# An antibody against archease, one mutation at a time

Let's begin with the starting design, an antibody Fv modelled against archease from Pyrococcus furiosus, where it sat across a strand and a helix.

Starting design: VH: QVQLQESGPGLVKPSETLSLTCTVSGFSINTHMLHWVRQAPGKGLEWLGVILGADNTRYNTPFTSRLTISVDTSKNQFSLKLSSVTAADTAVYYCARRTTPSLGHWGQGTLVTVSS VL: EIVLTQSPDFQSVTPKEKVTITCRASQSVRNYLHWYQQKPDQSPKLLIKHATTLASGIPSRFSGSGSGTDFTLTINSLEAEDAATYYCQQSYSYPRTFGQGTKLEIK

Target: MRQWEHYEHTADIGIRGYGDTLEEAFEAVALALFDVIVNVRKIEKKVEIDIEVEGEDLESLLYSFLEELLYLHDIEGLVFGDFKVKIEQKDGKYILRGKAYGEKFDPEKHEPKEEVKAITYHDMKIERLPDGRWMAQLVPDI

Modelled complex:
């Protein structure tokens, strides 16, 4: 089960996702990212985009994943309301492949909130919790 | 295996419409950004435009009035139509697929000559 | 529109030497700058993505550096097969643009 939230970190807003798997935690923090930007519940799944990113460790993989999504928002004018990804280890690195589901950004429909300027490593954590869930978090640059 | 292949007439008369098709395999055509790039003989690369899905397109500024990029998902094809061509449109035309973050897969290219 | 200016336009190089090609953007493209190699009668081939990351299957003698407006492609011990034209390309804004190209020949 995926769950996500926003959290306060000094004067900034953090994003955090939980899941039964590492993949679900990544999906959940991506949902939290788009709920910083717009009302994520207003996003329809009219298009799907294949995502493929890599990282030398899980932290750089999460960074690359969210940075790709932010790029698609900023440059391609898209918003995403759901994700389905898989994470593999191959040749000493991590590869994330999957789909992002969304539509063209429409400010009158999607209720804009904050502009996210960049994905960062600030307060980034990827952990297996005592209850067995995965958690991923970071503070984006707003 | 991801493949892209351009096809279309190699000769087009001035003032007519240049029409090319890129046939893709190894991926679903409507889930990737798909680009057209051209190269005049002996010259550099020129980006023409991109399509994502059926109707999310962007065109290079000089071409906005004469370029149309479209997708036929049932045939796994996307196409380029360039109207009112002149000799300046003589080039090798490439189709390419974005693989995050850049153009990782290219067709072999097809030469189109604009001549009377 | 972001103009990418490469230097040099042409270079004749001895094998095993280090080659440096630069790309300057007219405004910041952050790290959304990519390098391609094109051999005669072939389509372009991706070498470097995101300014510094080697594309899959590319030999480690190739590397990229820079961010913002100033970028460098380095070939650290040139091989004969590296004779080609090299292009930078930005994906930070529309329209997408390429540099004018740098042609490398082997002496």
């Amino acid at each position: 089960m995926r769950q996500w939230e926003h959290y306060e970190h000094t004067a900034d807003i953090g994003i955090r996702g939980y899941g039964d798997t590492l993949e679900e935690a990544f999906e959940a923090v991506a949902l939290a990212l788009f709920d910083v930007i717009v009302n994520v519940r207003k996003i329809e799944k009219k298009v799907e985009i294949d995502i493929e990113v890599e990282g030398e460790d899980l932290e750089s993989l999460l960074y690359s994943f969210l940075e790709e999504l932010l790029y698609l928002h900023d440059i391609e004018g898209l918003v995403f309301g759901d994700f389905k990804v898989k994470i593999e280890q191959k040749d000493g690195k991590y590869i994330l492949r999957g789909k992002a589901y969304g539509e063209k950004f429409d400010p009158e429909k999607h209720e804009p909130k904050e502009e996210v300027k960049a994905i960062t490593y600030h307060d980034m954590k990827i952990e297996r919790l005592p209850d067995g869930r995965w958690m991923a978090q970071l503070v984006p640059d707003i | 295996q991801v493949q892209l292949q351009e096809s279309g007439p190699g000769l087009v008369k001035p003032s007519e419409t240049l029409s090319l098709t890129c046939t893709v395999s190894g991926f679903s055509i409507n889930t990737h950004m798909l680009h057209w790039v051209r190269q005049a003989p002996g010259k550099g690369l020129e980006w023409l435009g991109v399509i994502l899905g059926a109707d999310n397109t962007r065109y290079n500024t000089p071409f906005t009035s004469r370029l149309t990029i479209s997708v036929d998902t049932s045939k796994n094809q996307f196409s380029l139509k360039l109207s009112s061509v002149t000799a300046a449109d003589t080039a090798v035309y490439y189709c390419a697929r974005r693989t995050t973050p850049s153009l990782g897969h290219w067709g072999q290219g097809t030469l189109v000559t604009v001549s009377s | 529109e972001i103009v990418l200016t490469q230097s040099p336009d042409f270079q004749s190089v001895t094998p095993k030497e280090k080659v440096t090609i630069t790309c300057r953007a007219s405004q910041s493209v952050r790290n959304y700058l990519h390098w391609y190699q094109q051999k005669p009668d072939q389509s372009p081939k991706l070498l470097i993505k995101h300014a510094t990351t080697l594309a899959s299957g590319i030999p480690s003698r190739f590397s990229g550096s820079g961010s913002g407006t100033d970028f460098t492609l380095t070939i650290n011990s040139l091989e004969a097969e590296d004779a080609a034209t090299y292009y930078c390309q930005q994906s930070y804004s529309y329209p997408r643009t390429f540099g004018q190209g740098t042609k490398l020949e082997i002496k």

The prefixes H: and L: mark the antibody's heavy and light chains, and residues without a prefix belong to the target. Numbering runs sequentially along each chain and follows no antibody scheme.

On the strand, H:T31, H:H32 and H:L52 covered E48 through D50, while L:K49 paired with E54. On the helix, arginines met the acidic E67, E68 and E76, and light-chain tyrosines rested against Y71 and I75. All structures and binding changes here were computed predictions, with nothing measured.

## 1. Y to Q at position L:94

With the starting design as the running best, the first mutation was Y to Q at position L:94 in CDR-L3. The tyrosine lay against I75 and E76 and hydrogen-bonded to the latter.

The predicted interaction suffered, so the tyrosine stayed. Glutamine touched only I75, and new CDR-H2 hydrogen bonds apparently could not replace the tyrosine's contact with E76.

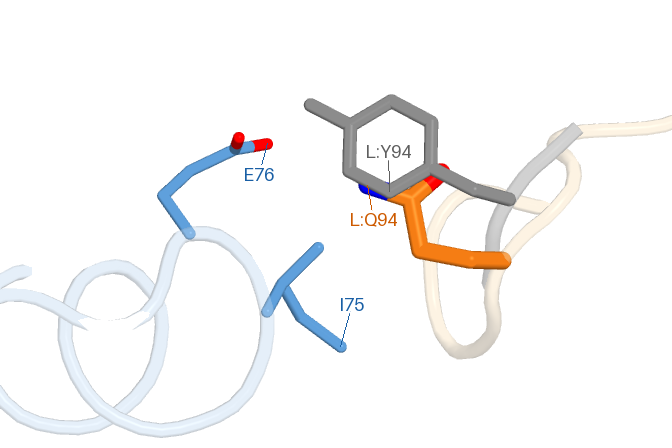
Y to Q at position L:94, with the old side chain in gray, the new one in orange, and target residues I75 and E76 in blue. Throughout, dashed lines are the polar contacts of just the one model drawn; the description keeps to bonds found in a majority of the models.

## 2. T to W at position H:31

In CDR-H1, T to W at position H:31 replaced a threonine that nestled against E48, I49 and D50. Its hydrogen bonding to D50 included a link between backbones.

When evaluated, this mutation hurt predicted binding badly, and it was dropped. Tryptophan lay along K46, V47 and E48, away from D50, which CDR-H3 now contacted. The bulky ring probably could not fit where threonine had.

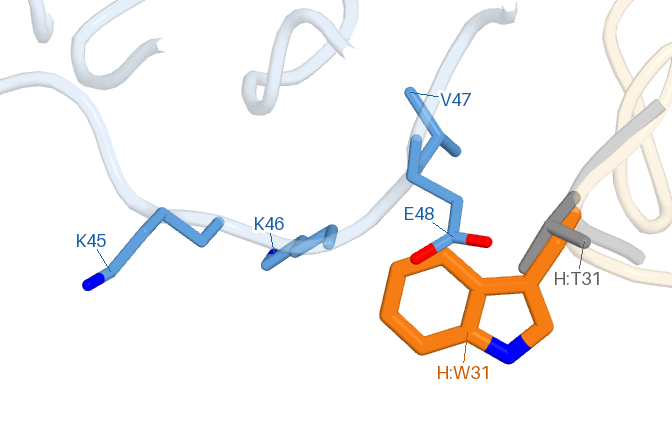
T to W at position H:31 near K45, K46, V47 and E48, with the old binder laid onto the new pose.

## 3. T to A at position H:100

In CDR-H3, T to A at position H:100 removed a threonine that touched E68 and hydrogen-bonded to it.

Modelled engagement persisted about unchanged, and threonine remained. Alanine met D50 and I51, bonding to D50 through its own backbone, while H:T31 lost its backbone link. The gains and losses may have cancelled.

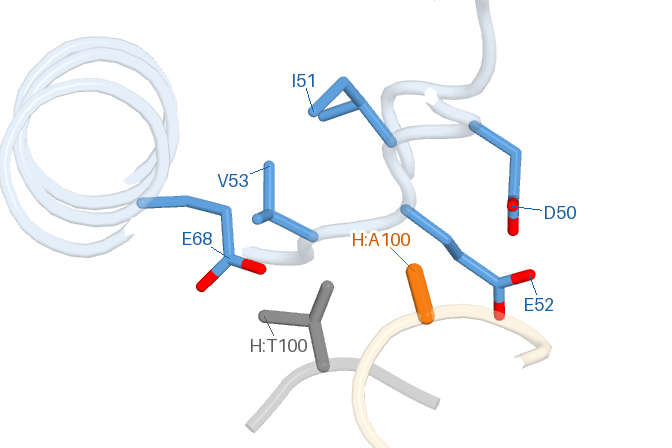
T to A at position H:100, with target residues D50 through V53 and E68.

## 4. P to A at position H:101

Next door, P to A at position H:101 replaced a proline that had no consistent contact with the target.

The binder's predicted hold was stronger, and this variant became the running best. Alanine settled against Y71, although H:T100 let go of E68 and H:R58 of I75. A methyl group probably suited the aromatic ring, and removing proline's constraint may have helped it get there.

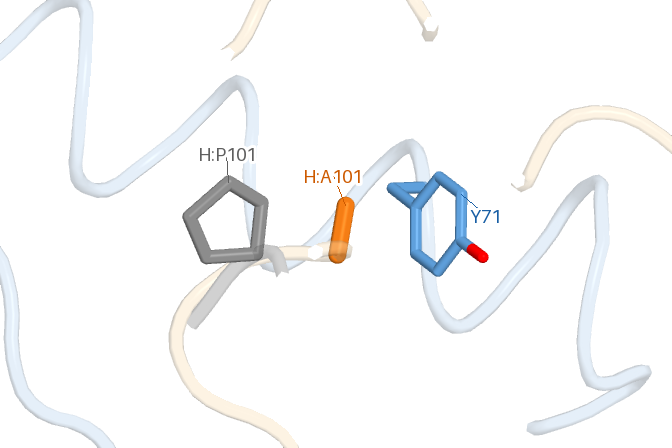
P to A at position H:101 beside the target's Y71.

## 5. N to I at position H:56

Over in CDR-H2, N to I at position H:56 changed an asparagine that leaned on K104 in the running best.

With isoleucine in place, computed binding stayed about level, so asparagine was retained. Isoleucine touched K104 too, and L:R30 picked up a salt bridge to E67. The K104 contact seemed not to need a polar partner.

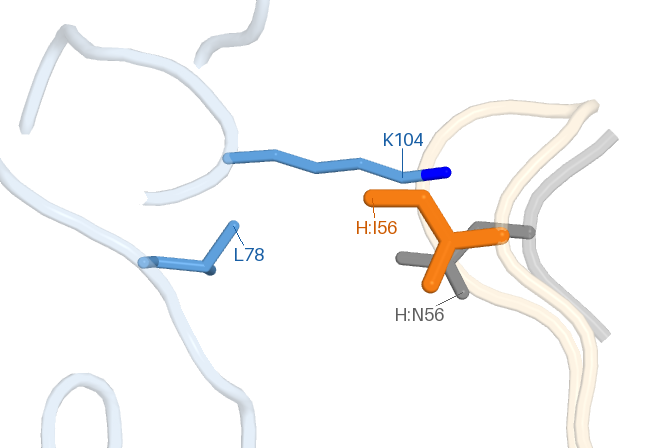
N to I at position H:56, with the target's L78 and K104.

## 6. T to N at position H:100

Back in CDR-H3 came T to N at position H:100. By now, the threonine was hydrogen-bonded to the backbone of E52.

The predicted interaction benefited slightly, and asparagine joined H:A101 in the running best. It hydrogen-bonded to E68 instead. An amide is a good donor to a carboxylate, which might explain the small gain, though threonine had once reached E68 too.

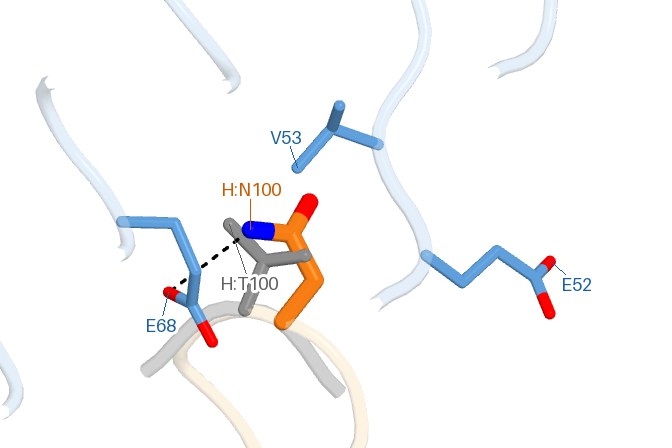
T to N at position H:100, with the target's E52, V53 and E68.

## 7. Y to W at position L:32

In CDR-L1, Y to W at position L:32 enlarged a residue that hydrogen-bonded to E67 and lay against Y71.

On evaluation, this neither clearly helped nor hurt predicted binding, and tyrosine stayed. Tryptophan pressed against E67 and Y71 without the hydrogen bond, while H:N100 switched from E68 to the E52 backbone. Broader packing perhaps made up for the missing hydroxyl.

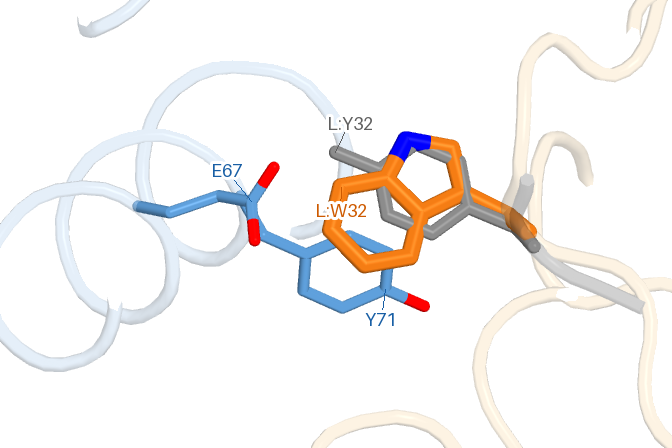
Y to W at position L:32 beside the target's E67 and Y71.

## 8. M to F at position H:33

Now consider M to F at position H:33 in CDR-H1, where methionine touched only E76.

Predicted engagement intensified, and phenylalanine entered the running best. It reached I49 and L72 as well as E76, spanning strand and helix. Meanwhile H:R98 left E68 and Y71 to pair with E76, and H:R58 regained the I75 backbone. A rigid aromatic ring plausibly filled this partly hydrophobic space better than flexible methionine.

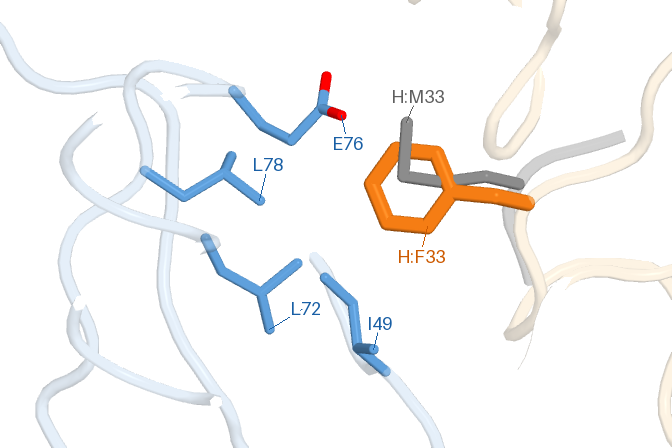
M to F at position H:33 among the target's I49, L72, E76 and L78.

## 9. R to L at position L:30

The mutation R to L at position L:30 replaced the CDR-L1 arginine that formed a salt bridge with E67.

The binder's modelled hold was weaker, so arginine was kept. Leucine found no lasting partner, and contacts with I75 and E52 slipped elsewhere. The likely cause was that a shorter, uncharged side chain had little to offer the glutamate.

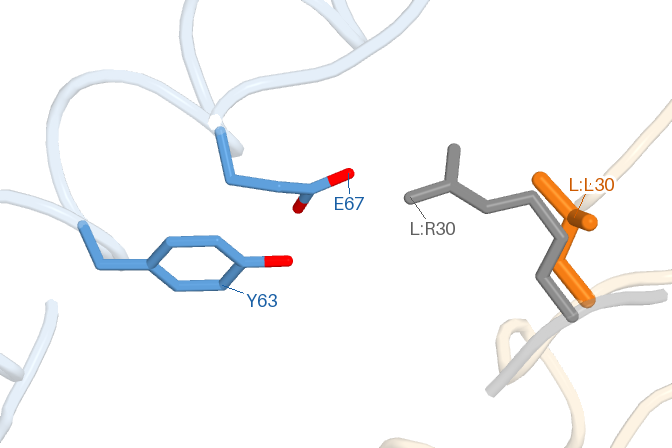
R to L at position L:30, with the target's Y63 and E67.

## 10. R to D at position H:58

In CDR-H2, R to D at position H:58 reversed the charge of a residue that hydrogen-bonded to the I75 backbone.

With aspartate in place, predicted binding fell, and the running best stood. Aspartate made no stable contact, H:F33 lost I49, and H:R98 moved from E76 back to E68 and Y71. Arginine's reach and positive charge may both have mattered near this acidic helix.

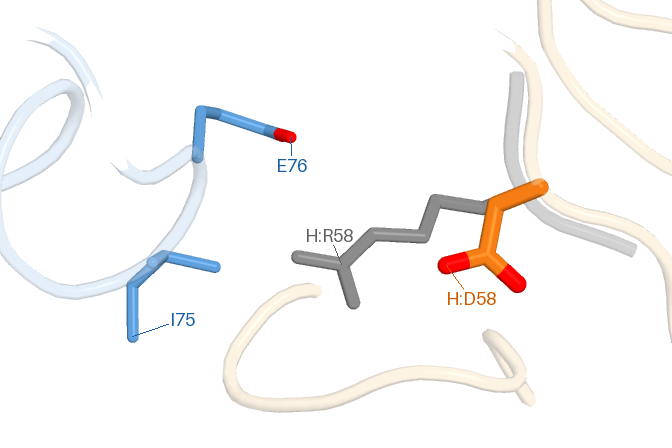
R to D at position H:58, with the target's I75 and E76.

## 11. A to G at position H:101

Then A to G at position H:101 took away the CDR-H3 methyl group resting on Y71.

The computed interaction suffered, and alanine stayed. Glycine merely grazed E68, and contacts with I49, I75 and E76 were lost elsewhere. Notice that alanine outranked both rigid proline and flexible glycine, which suggested that its packing on Y71 mattered more than loop freedom alone.

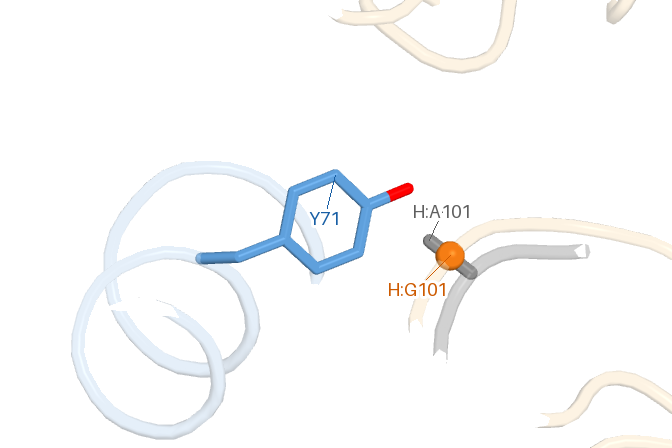
A to G at position H:101, shown with the target's Y71.

## 12. R to F at position H:58

With R to F at position H:58, an aromatic ring replaced the arginine bonded to the I75 backbone.

Evaluation showed that this hurt predicted binding, and it was set aside. Phenylalanine never settled on the target, and heavy-chain contacts with I49, E52 and E76 dropped away. Bulk was apparently no substitute for a charged hydrogen-bond donor.

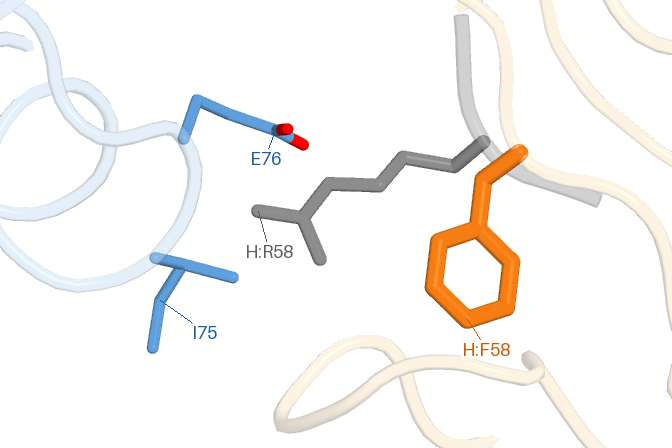
R to F at position H:58, with the target's I75 and E76.

## 13. R to V at position H:58

The mutation R to V at position H:58 put a small, branched side chain where arginine had reached the I75 backbone.

Modelled engagement waned, and arginine remained. Valine also lacked a regular partner, and the same heavy-chain contacts disappeared. Since acidic, aromatic and aliphatic replacements all fell short, the simplest reading was that losing arginine itself caused the decline.

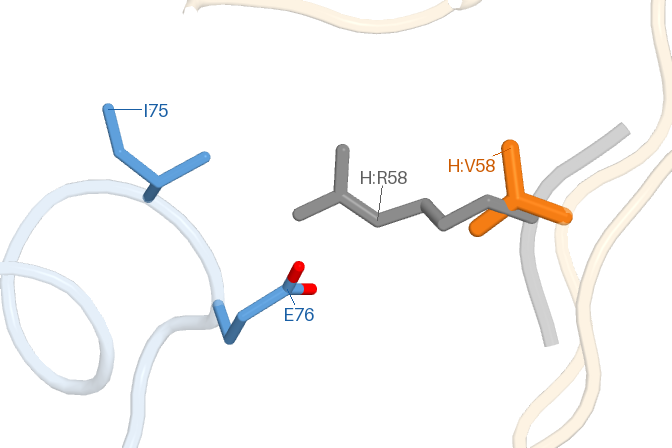
R to V at position H:58, with the target's I75 and E76.

## 14. R to D at position H:98

In CDR-H3, R to D at position H:98 changed the arginine that formed a salt bridge with E76.

The binder's expected hold was weaker, and the mutation was left behind. Aspartate had no persistent contact, while H:F33 traded I49 and L72 for L78. The acidic helix probably repelled the new carboxylate where it had attracted arginine.

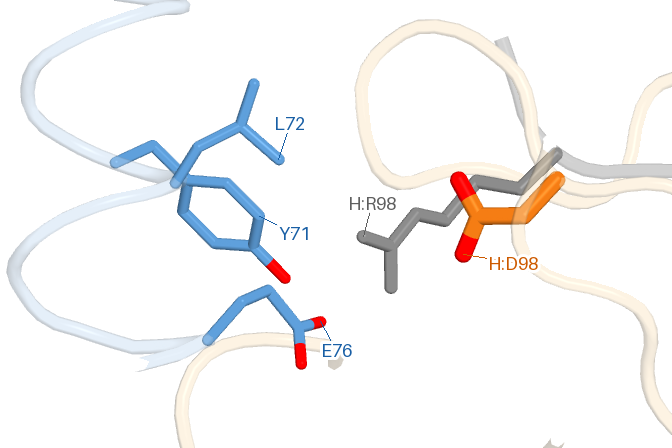
R to D at position H:98, with the target's Y71, L72 and E76.

## 15. N to F at position H:56

Returning to CDR-H2, N to F at position H:56 replaced the asparagine lying against K104.

With phenylalanine in place, predicted binding stayed roughly level, and the running best kept asparagine. The ring only brushed E76 and K104, suggesting a peripheral position. H:F33 lost I49 and H:R98 switched partners, as in some lower-ranked variants, so those shifts alone did not explain the outcomes.

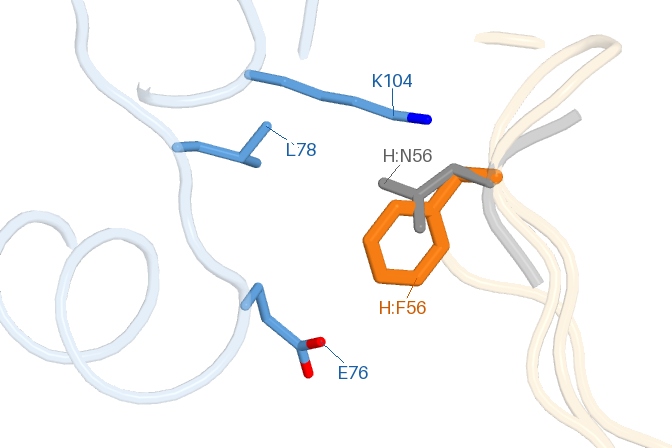
N to F at position H:56, with the target's E76, L78 and K104.

## 16. F to Y at position H:33

The mutation F to Y at position H:33 added a hydroxyl to the CDR-H1 ring touching I49, L72 and E76.

The predicted interaction was essentially unaffected, and phenylalanine stayed. Tyrosine retained only E76, while H:R98 returned to E68 and Y71. An aromatic ring may have mattered more than its exact partners, although the contacts did not fully account for the tie.

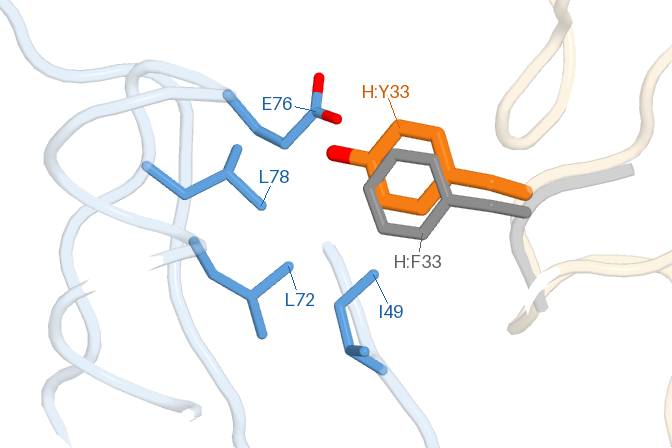
F to Y at position H:33, with the target's I49, L72, E76 and L78.

## The overall best and what the target wanted

The overall best came from trial 8, combining P to A at position H:101, T to N at position H:100 and M to F at position H:33. It ranked far above the start in predicted binding, and its interface was modelled with confidence.

Final design: VH: QVQLQESGPGLVKPSETLSLTCTVSGFSINTHFLHWVRQAPGKGLEWLGVILGADNTRYNTPFTSRLTISVDTSKNQFSLKLSSVTAADTAVYYCARRTNASLGHWGQGTLVTVSS VL: EIVLTQSPDFQSVTPKEKVTITCRASQSVRNYLHWYQQKPDQSPKLLIKHATTLASGIPSRFSGSGSGTDFTLTINSLEAEDAATYYCQQSYSYPRTFGQGTKLEIK

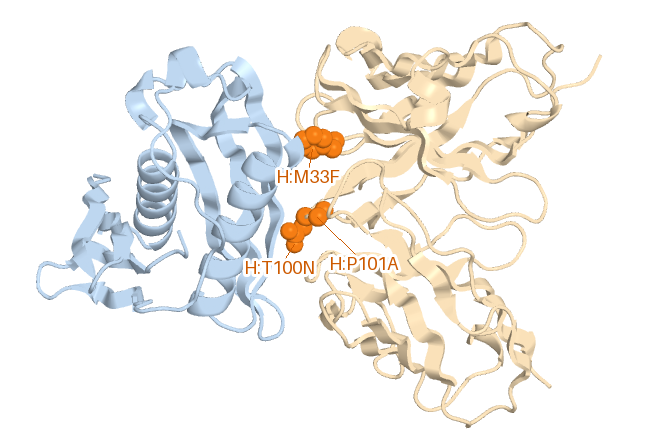
The whole final complex, with the target in pale blue, the binder in pale orange, and side chains that differ from the start as orange spheres.

So what should you take away? First, the predictions favored positive charge against this acidic surface: arginine at L:30 for E67, at H:98 for E76 or E68, and at H:58 near the I75 backbone. L:K49 and L:R96 also formed salt bridges, but were never varied.

Second, they favored side chains sized to their surroundings. That meant phenylalanine or tyrosine at H:33, alanine at H:101 against Y71, threonine at H:31 against the strand, and tyrosine at L:94 against I75 and E76. Asparagine had a slight edge at H:100, while H:56 and L:32 tolerated the replacements tried.

By the same predictions, the things to avoid were neutralizing or reversing the tested arginines, putting proline or glycine at H:101, trading the ring at L:94 for glutamine and, above all, crowding the strand with tryptophan at H:31.